# Nanobody variants against an EthD family reductase

The target was an EthD family reductase from Cobetia crustatorum.

Target sequence: MIKVNVLYPNGPQATFDFDYYRNTHLPLVAELLGDALQDKHVEMGLDASPGGEKAPYIAIGSLYFATVEAFHASLGPHAEQLMADVINFTNTQPSFQVSELL

Starting nanobody, numbered sequentially along the chain: EVQLVESGGGLVQAGESLRLSCAASGSTDDIFLMGWYRQPPGKQREGVAAITSKGIALYAESVKGRFAISKANAKNTVYLQMNSLRPEDTAVYYCKVFLIIDGYWGQGTQVTVSS

Computed backbone of the complex, before any changes:
């Protein structure tokens, strides 16, 4: 199983609209990617590290696929639309990590 | 590296229009999305509008029906037509470009809408 993390960096100017992401953005992802998308969620960064440091990410989106091929094939036709939607929920520049669950 | 130059800001009365432009230069081949954010006085930057390389436009709810984003064909220049301006549209407007890994901001252009 493959996990795709979309990492939204924290910072003094960072904003993230969790209601839009949960109620509009993630449903749009599920609609466009269809059965290739096996699960989805979003995580809110907490300033709860042992040293009291700010969370390095204001938010982390998680998407799950059976394989890297399934991820690329389902995302490719829709990547521009999904990335353009970023203006509706964050002022951050996301980064991406593709990982295999062991 | 990408450099962005915004222009077209100014002082206008409520109900008037402005047109912003943003020209991208440098390593522009991998830009897939260009857009506008704004920072109202005392607030954080918020998204306004974006347009993809294929011409798909998206808008923040607060500006739908009043603002229109467009791009010049085969150029890395985007325009924001701002109609029916309101005092709450007063902000510094920033152009942003998105590459897969990186993003770049312009220096900003002031828009002030008086009542």

All structures described here, and every gain, loss or lack of change in binding, were computed rather than measured.

## The CDR1 and CDR3 contacts

The first variant combined L to W at position 33, in CDR1, with G to H at position 103, in CDR3, and was predicted to bind far worse than the starting nanobody, which remained the template. Binder L33 had packed against A84 in a target helix, while G103 only grazed Q93 in a target loop. The variant could not be placed on the target with confidence. Both edits added considerable bulk, so crowding is a plausible cause, but neither can be blamed individually.

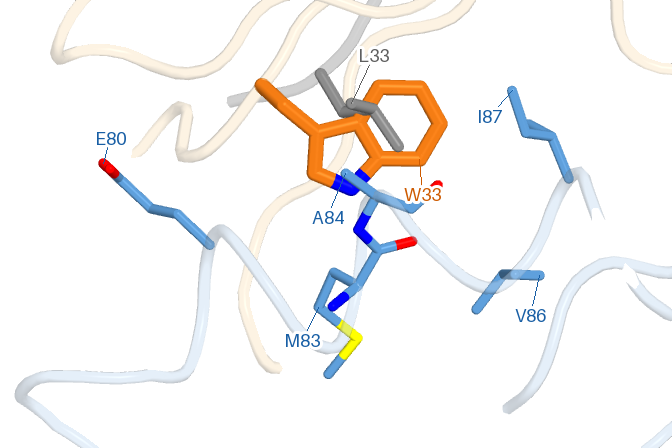
The L to W edit at position 33 near target E80, M83, A84, V86 and I87, with the old side chain in gray, the new one in orange and target residues in blue. Dashes in these pictures mark polar contacts in a single prediction; the discussion ignores those that don't recur across predictions.

Changing D to I at position 102, in CDR3, was predicted to impair binding severely, and the edit was dropped. D102 had formed a hydrogen bond to target Q93 through its backbone, whereas the variant had no reliable bound arrangement. Isoleucine has the same backbone groups, so any effect on that bond was presumably indirect, perhaps through the shape of the loop.

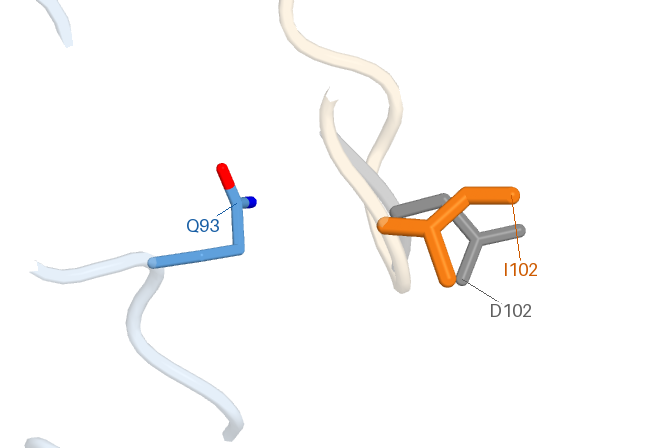
The D to I edit at position 102, shown with target Q93.

## CDR2 and the target helix

With S to N at position 53, in CDR2, predicted binding was essentially unchanged, and the template stayed as it was. Binder S53 had made a hydrogen bond to E80 of the target helix, but the longer asparagine made only glancing contact with that residue. The bond appeared dispensable, possibly because the neighboring binder residues T52 and K54 also held E80.

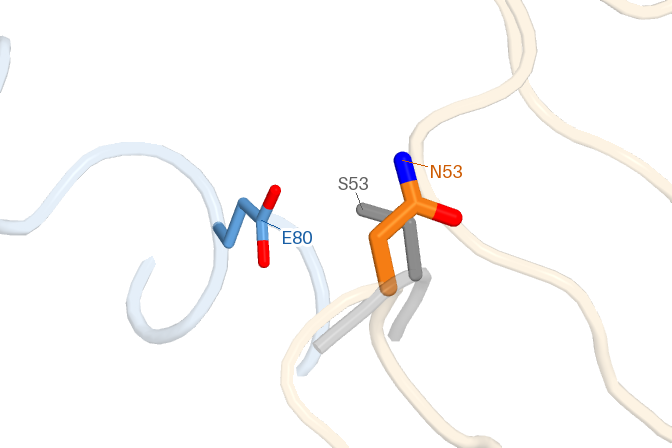
The S to N edit at position 53, shown with target E80.

The next variant, L to K at position 58 in CDR2, was predicted to bind far better and became the template. Leucine had packed against target A84. Lysine kept that contact, extended the packing to target D85 and formed a salt bridge with it. Its hydrocarbon stem can stand in for a nonpolar side chain while its charged tip reaches an acidic neighbor, which probably explains why it suited this part of the helix.

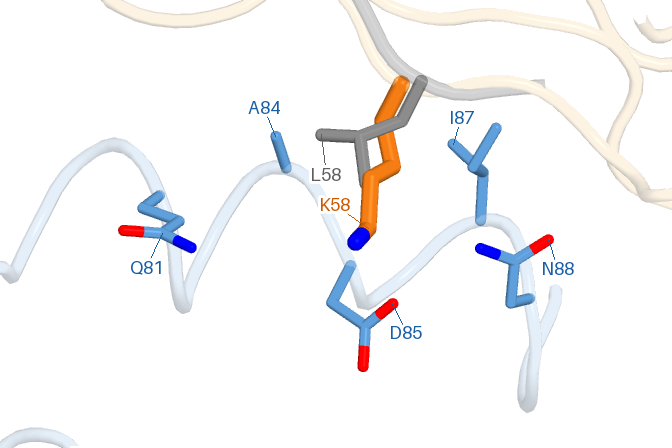
The L to K edit at position 58, shown with target Q81, A84, D85, I87 and N88.

## CDR3 position 102 and the residues facing E80

On the K58 template, D to I at position 102 was far inferior by the score and was not kept. Here the aspartate touched target Q93 only lightly, and the isoleucine did the same. The contacts therefore did not account for the loss.

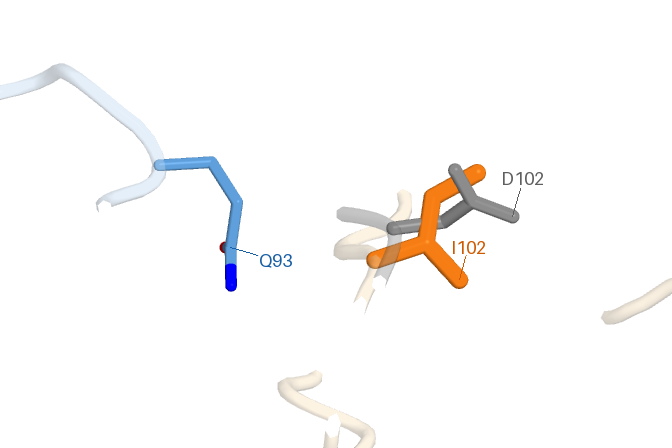
The D to I edit at position 102, with target Q93 alongside.

Pairing K to R at position 54, in CDR2, with D to I at position 102 also gave a variant predicted to bind far worse, leaving the template unchanged. Binder K54 had packed against target E80 and hydrogen-bonded to it through the backbone, and D102 had brushed Q93. No dependable model of the complex emerged for the variant. Since I102 alone had caused a large drop on this template, there was no need to invoke the arginine to explain the result.

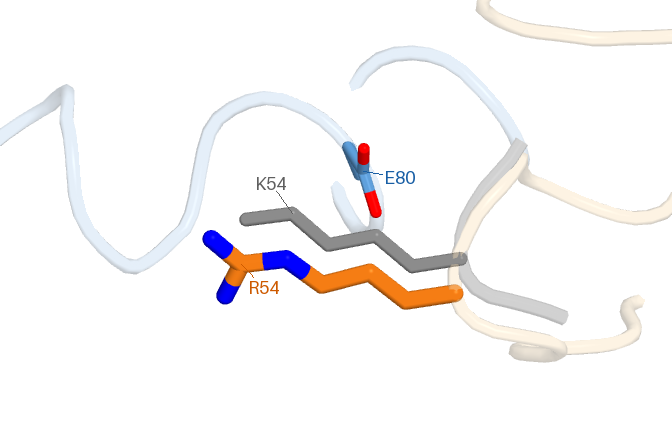
The K to R edit at position 54, shown with target E80.

T to V at position 52, in CDR2, together with D to V at position 102, was predicted to impair binding greatly, and both were discarded. Valine resembles threonine in shape but lacks its hydroxyl, and V52 kept the packing against target E80 while losing the hydrogen bond. V102, like the aspartate, made only marginal contact with target Q93. Elsewhere, the backbone bond from binder K54 to E80 disappeared, as did the packing of binder F98 against target V86. A weakened hold on E80 may have contributed, although the two edits were not separated.

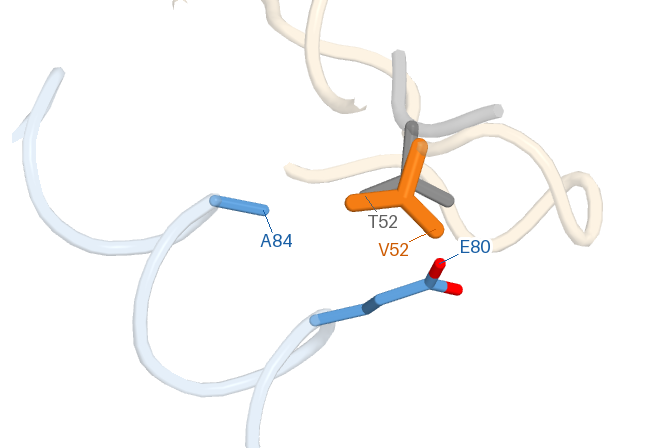
The T to V edit at position 52, shown with target E80 and A84.

## Helix contacts and the neighboring strand

L to M at position 33 made no appreciable difference to predicted binding and was not adopted. The flexible methionine packed against target M83 as well as A84, which leucine had already covered. At the same time, binder F98 lost its packing against target V86. The new contact and the lost one may have roughly cancelled.

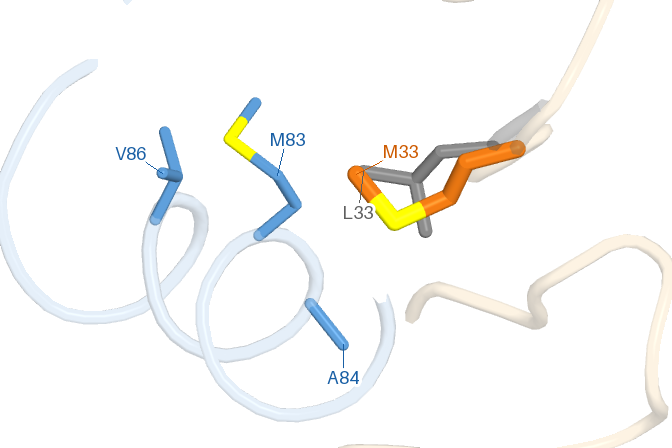
The L to M edit at position 33, shown with target M83, A84 and V86.

Tested alone, K to R at position 54 was level with the template by the score, so lysine was retained. Arginine preserved the backbone hydrogen bond and the packing against target E80, and added a salt bridge to it. An exposed charge pair can gain little over the same groups surrounded by water, which may be why this one brought no predicted benefit.

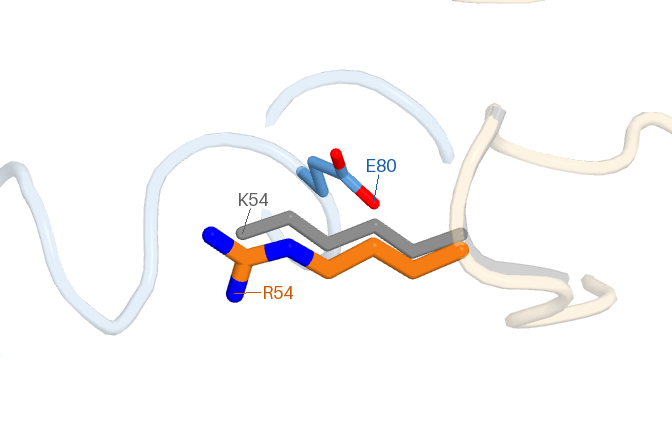
The K to R edit at position 54, with target E80 alongside.

A variant carrying K to R at position 54 and I to N at position 101, in CDR3, was predicted to bind better. It became the template, which now held R54, K58 and N101. R54 made the same contacts with target E80 as lysine had, this time without the salt bridge. Where I101 had scarcely reached target Q93, N101 packed against S95 and formed a hydrogen bond to the backbone of F96, both in a target strand. Binder K58 also gained packing against target I87.

An asparagine amide is well suited to pairing with exposed backbone groups on a strand, which an isoleucine side chain cannot do. Because R54 alone had been neutral, N101 was the likelier source of the gain, though it was not tested by itself.

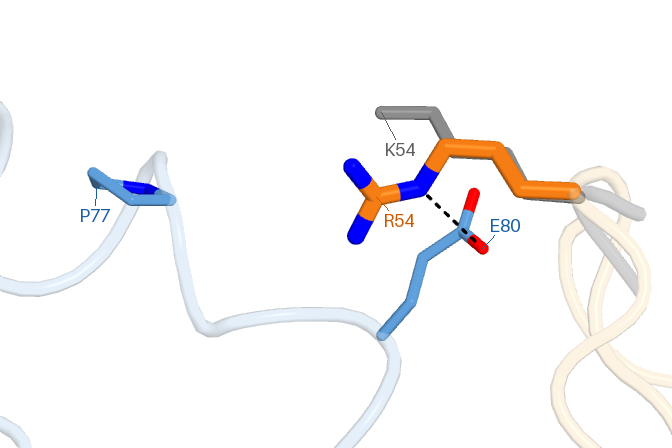
The K to R edit at position 54, shown with target P77 and E80.

## Helix-facing and strand-facing side chains

Predicted binding stayed about the same when L to M at position 33 was combined with S to R at position 53, and neither edit was carried forward. M33 again packed against target M83 and A84, and binder F98 again lost its packing on V86. R53 gave up the serine's hydrogen bond to target E80 and, despite its positive charge, only skimmed that residue. Binder I56 gained packing against target Q81. Together, these changes seemed to redistribute the contacts along the helix with no net benefit.

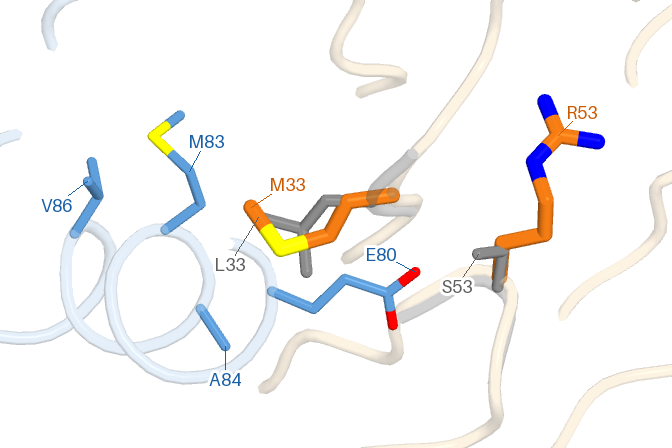
The L to M edit at position 33 and the S to R edit at position 53, shown with target E80, M83, A84 and V86.

The edit I to F at position 100, in CDR3, was neutral by the score and left the template in place. Both isoleucine and phenylalanine packed against target F96. Setting one aromatic ring against another apparently offered nothing beyond what the aliphatic side chain supplied.

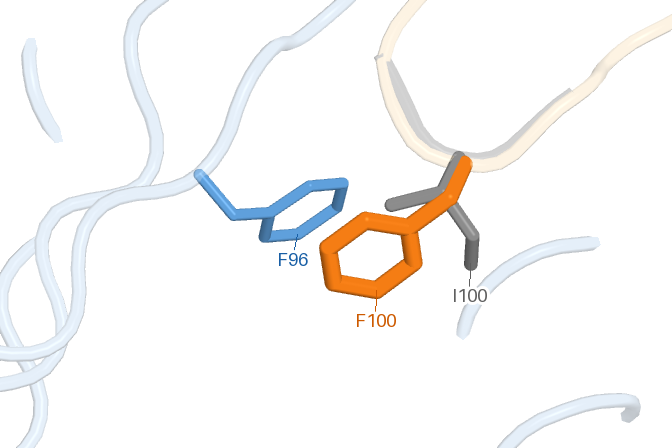
The I to F edit at position 100, shown with target F96.

A variant with T to V at position 52 and D to L at position 102 was predicted to bind worse and was set aside. V52 still packed against target E80 but could not hydrogen-bond to it, while L102 kept the backbone bond to target Q93 that D102 made in this template. Binder R54 lost its backbone bond to E80, and K58 lost its packing against I87. Both variants containing V52 thus lost hydrogen bonds to E80 from positions 52 and 54, suggesting that the threonine hydroxyl helped seat CDR2. Both also altered position 102, so the penalty could not be assigned to valine 52 alone.

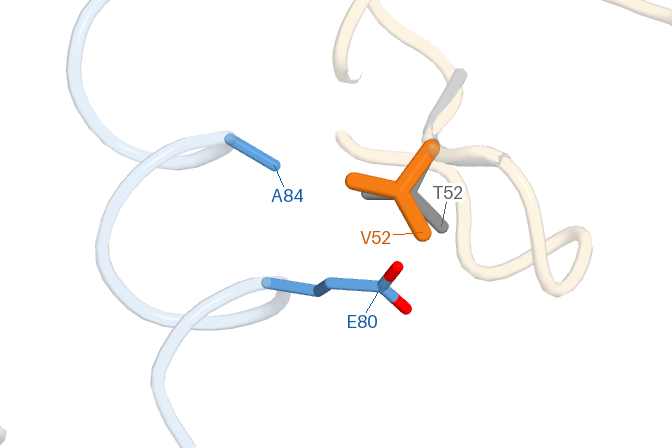
The T to V edit at position 52, with target E80 and A84 alongside.

I to Y at position 100 was predicted to bind about as well as the template and was not taken up. The packing of isoleucine against target F96 gave way to light contacts with Q93, P94 and F96. Taken with the phenylalanine result, this suggested that the position tolerated different large side chains and that close packing there was not critical.

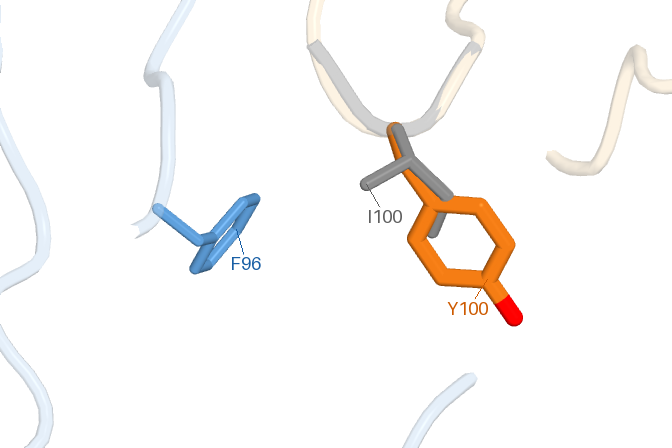
The I to Y edit at position 100, shown with target F96.

## CDR2 near E80 and the flanking loops

Replacing S with A at position 53 had no clear effect on predicted binding, and serine was kept. Without the hydroxyl, the hydrogen bond to target E80 was reduced to a faint contact, and binder K58 no longer packed against target I87. Asparagine, arginine and alanine had each forfeited this bond without an evident cost, so it probably contributed little.

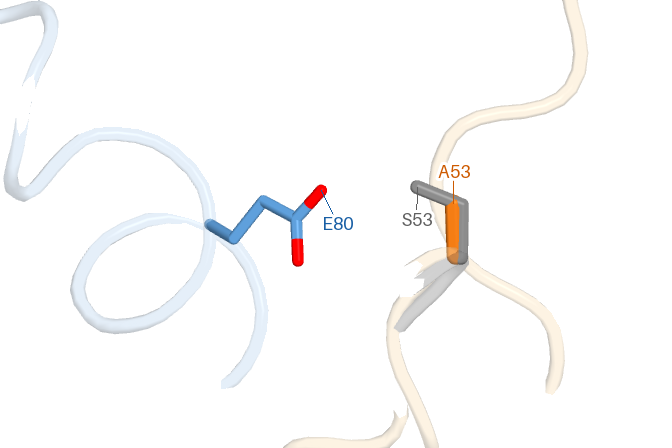
The S to A edit at position 53, shown with target E80.

The variant with I to A at position 56, in CDR2, was likewise on a par with the template by the score and did not replace it. Isoleucine had only brushed target E80, and alanine made no persistent contact with the target. The result was consistent with a position at the rim of the interface, where trimming a side chain removes little.

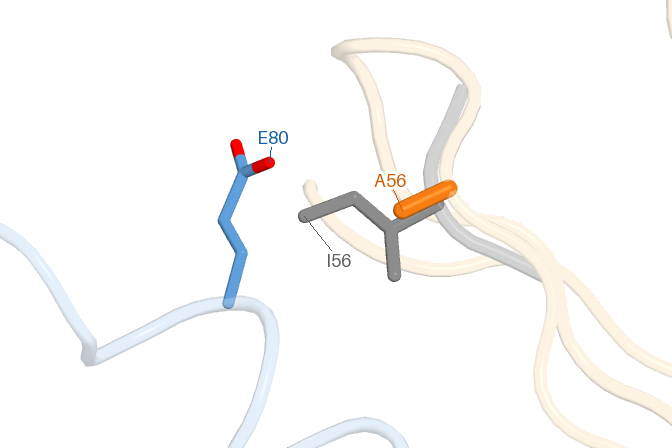
The I to A edit at position 56, shown with target E80.

L to M at position 33, combined with D to I at position 102, left predicted binding about the same, and the template was retained. M33 packed against target M83 and A84, binder I56 gained packing on Q81, and F98 lost its packing on V86. The backbone bond from position 102 to target Q93 faded to a slight contact. The large penalty seen earlier with I102 was absent, so it evidently depended on the rest of the binder. N101 may have steadied CDR3, or M33 may have compensated, but the variants did not distinguish these possibilities.

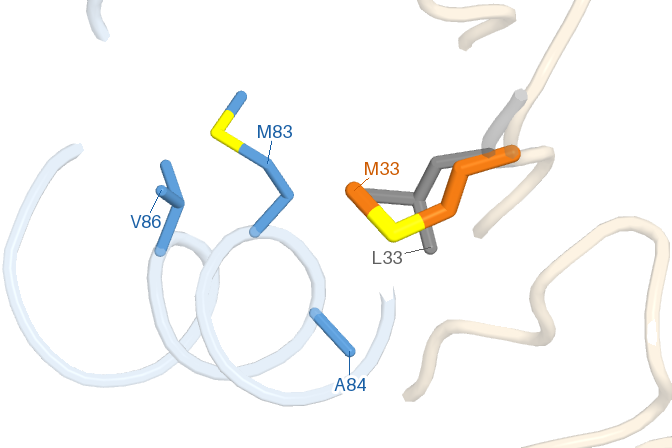
The L to M edit at position 33, with target M83, A84 and V86 alongside.

## The final design and the preferences of the target

The best design overall carried K to R at position 54, L to K at position 58 and I to N at position 101. It was predicted to bind far better than the starting nanobody, and its interface was modelled with confidence.

Final sequence: EVQLVESGGGLVQAGESLRLSCAASGSTDDIFLMGWYRQPPGKQREGVAAITSRGIAKYAESVKGRFAISKANAKNTVYLQMNSLRPEDTAVYYCKVFLINDGYWGQGTQVTVSS

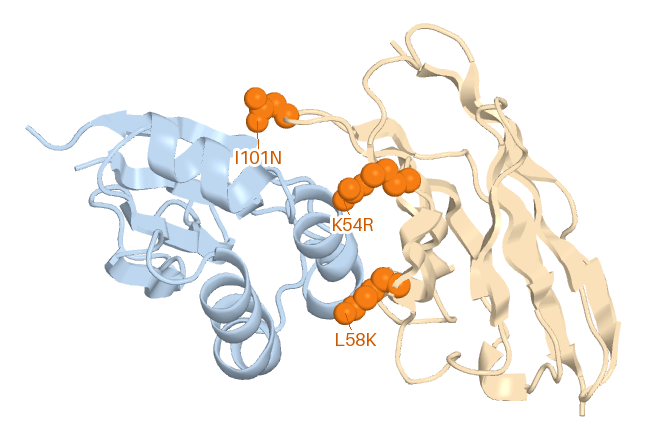
The whole final complex, with the target in pale blue, the binder in pale orange and the side chains that differ from the start as orange spheres.

The predictions favored a binder that engaged both the target helix from E80 to I87 and the loop and strand from Q93 to F96. On the helix, the clearest preference was for lysine at binder position 58, with its stem on A84 and I87 and its charge paired with D85. Target E80 was held by the hydroxyl of binder T52 and the backbone of position 54, where lysine and arginine served equally. Nonpolar binder residues F32, L33, A50 and F98 covered target M83, A84, I87 and V86, respectively, and methionine was tolerated at position 33.

At the strand, the predictions pointed to a small polar side chain at position 101, with asparagine bonding to the backbone of target F96 and a large side chain at position 100 beside it. Binder K96 and the backbones of L99 and D102 hydrogen-bonded to target Q93. In the framework, Y37, Q44 and R45 contacted target I87 and the loop residues Q13, T15, T90 and N91. These framework positions were never varied, nor were F32, A50, K96, F98 or L99, so their importance was inferred from the models alone.

The predictions generally disfavored replacing D102 with a hydrophobic residue, which was harmful in most variants and neutral at best. They also argued against removing the T52 hydroxyl or adding bulk at positions 33 and 103 together, although that evidence came only from paired edits. The edits tried at positions 53, 56 and 100 offered no predicted advantage.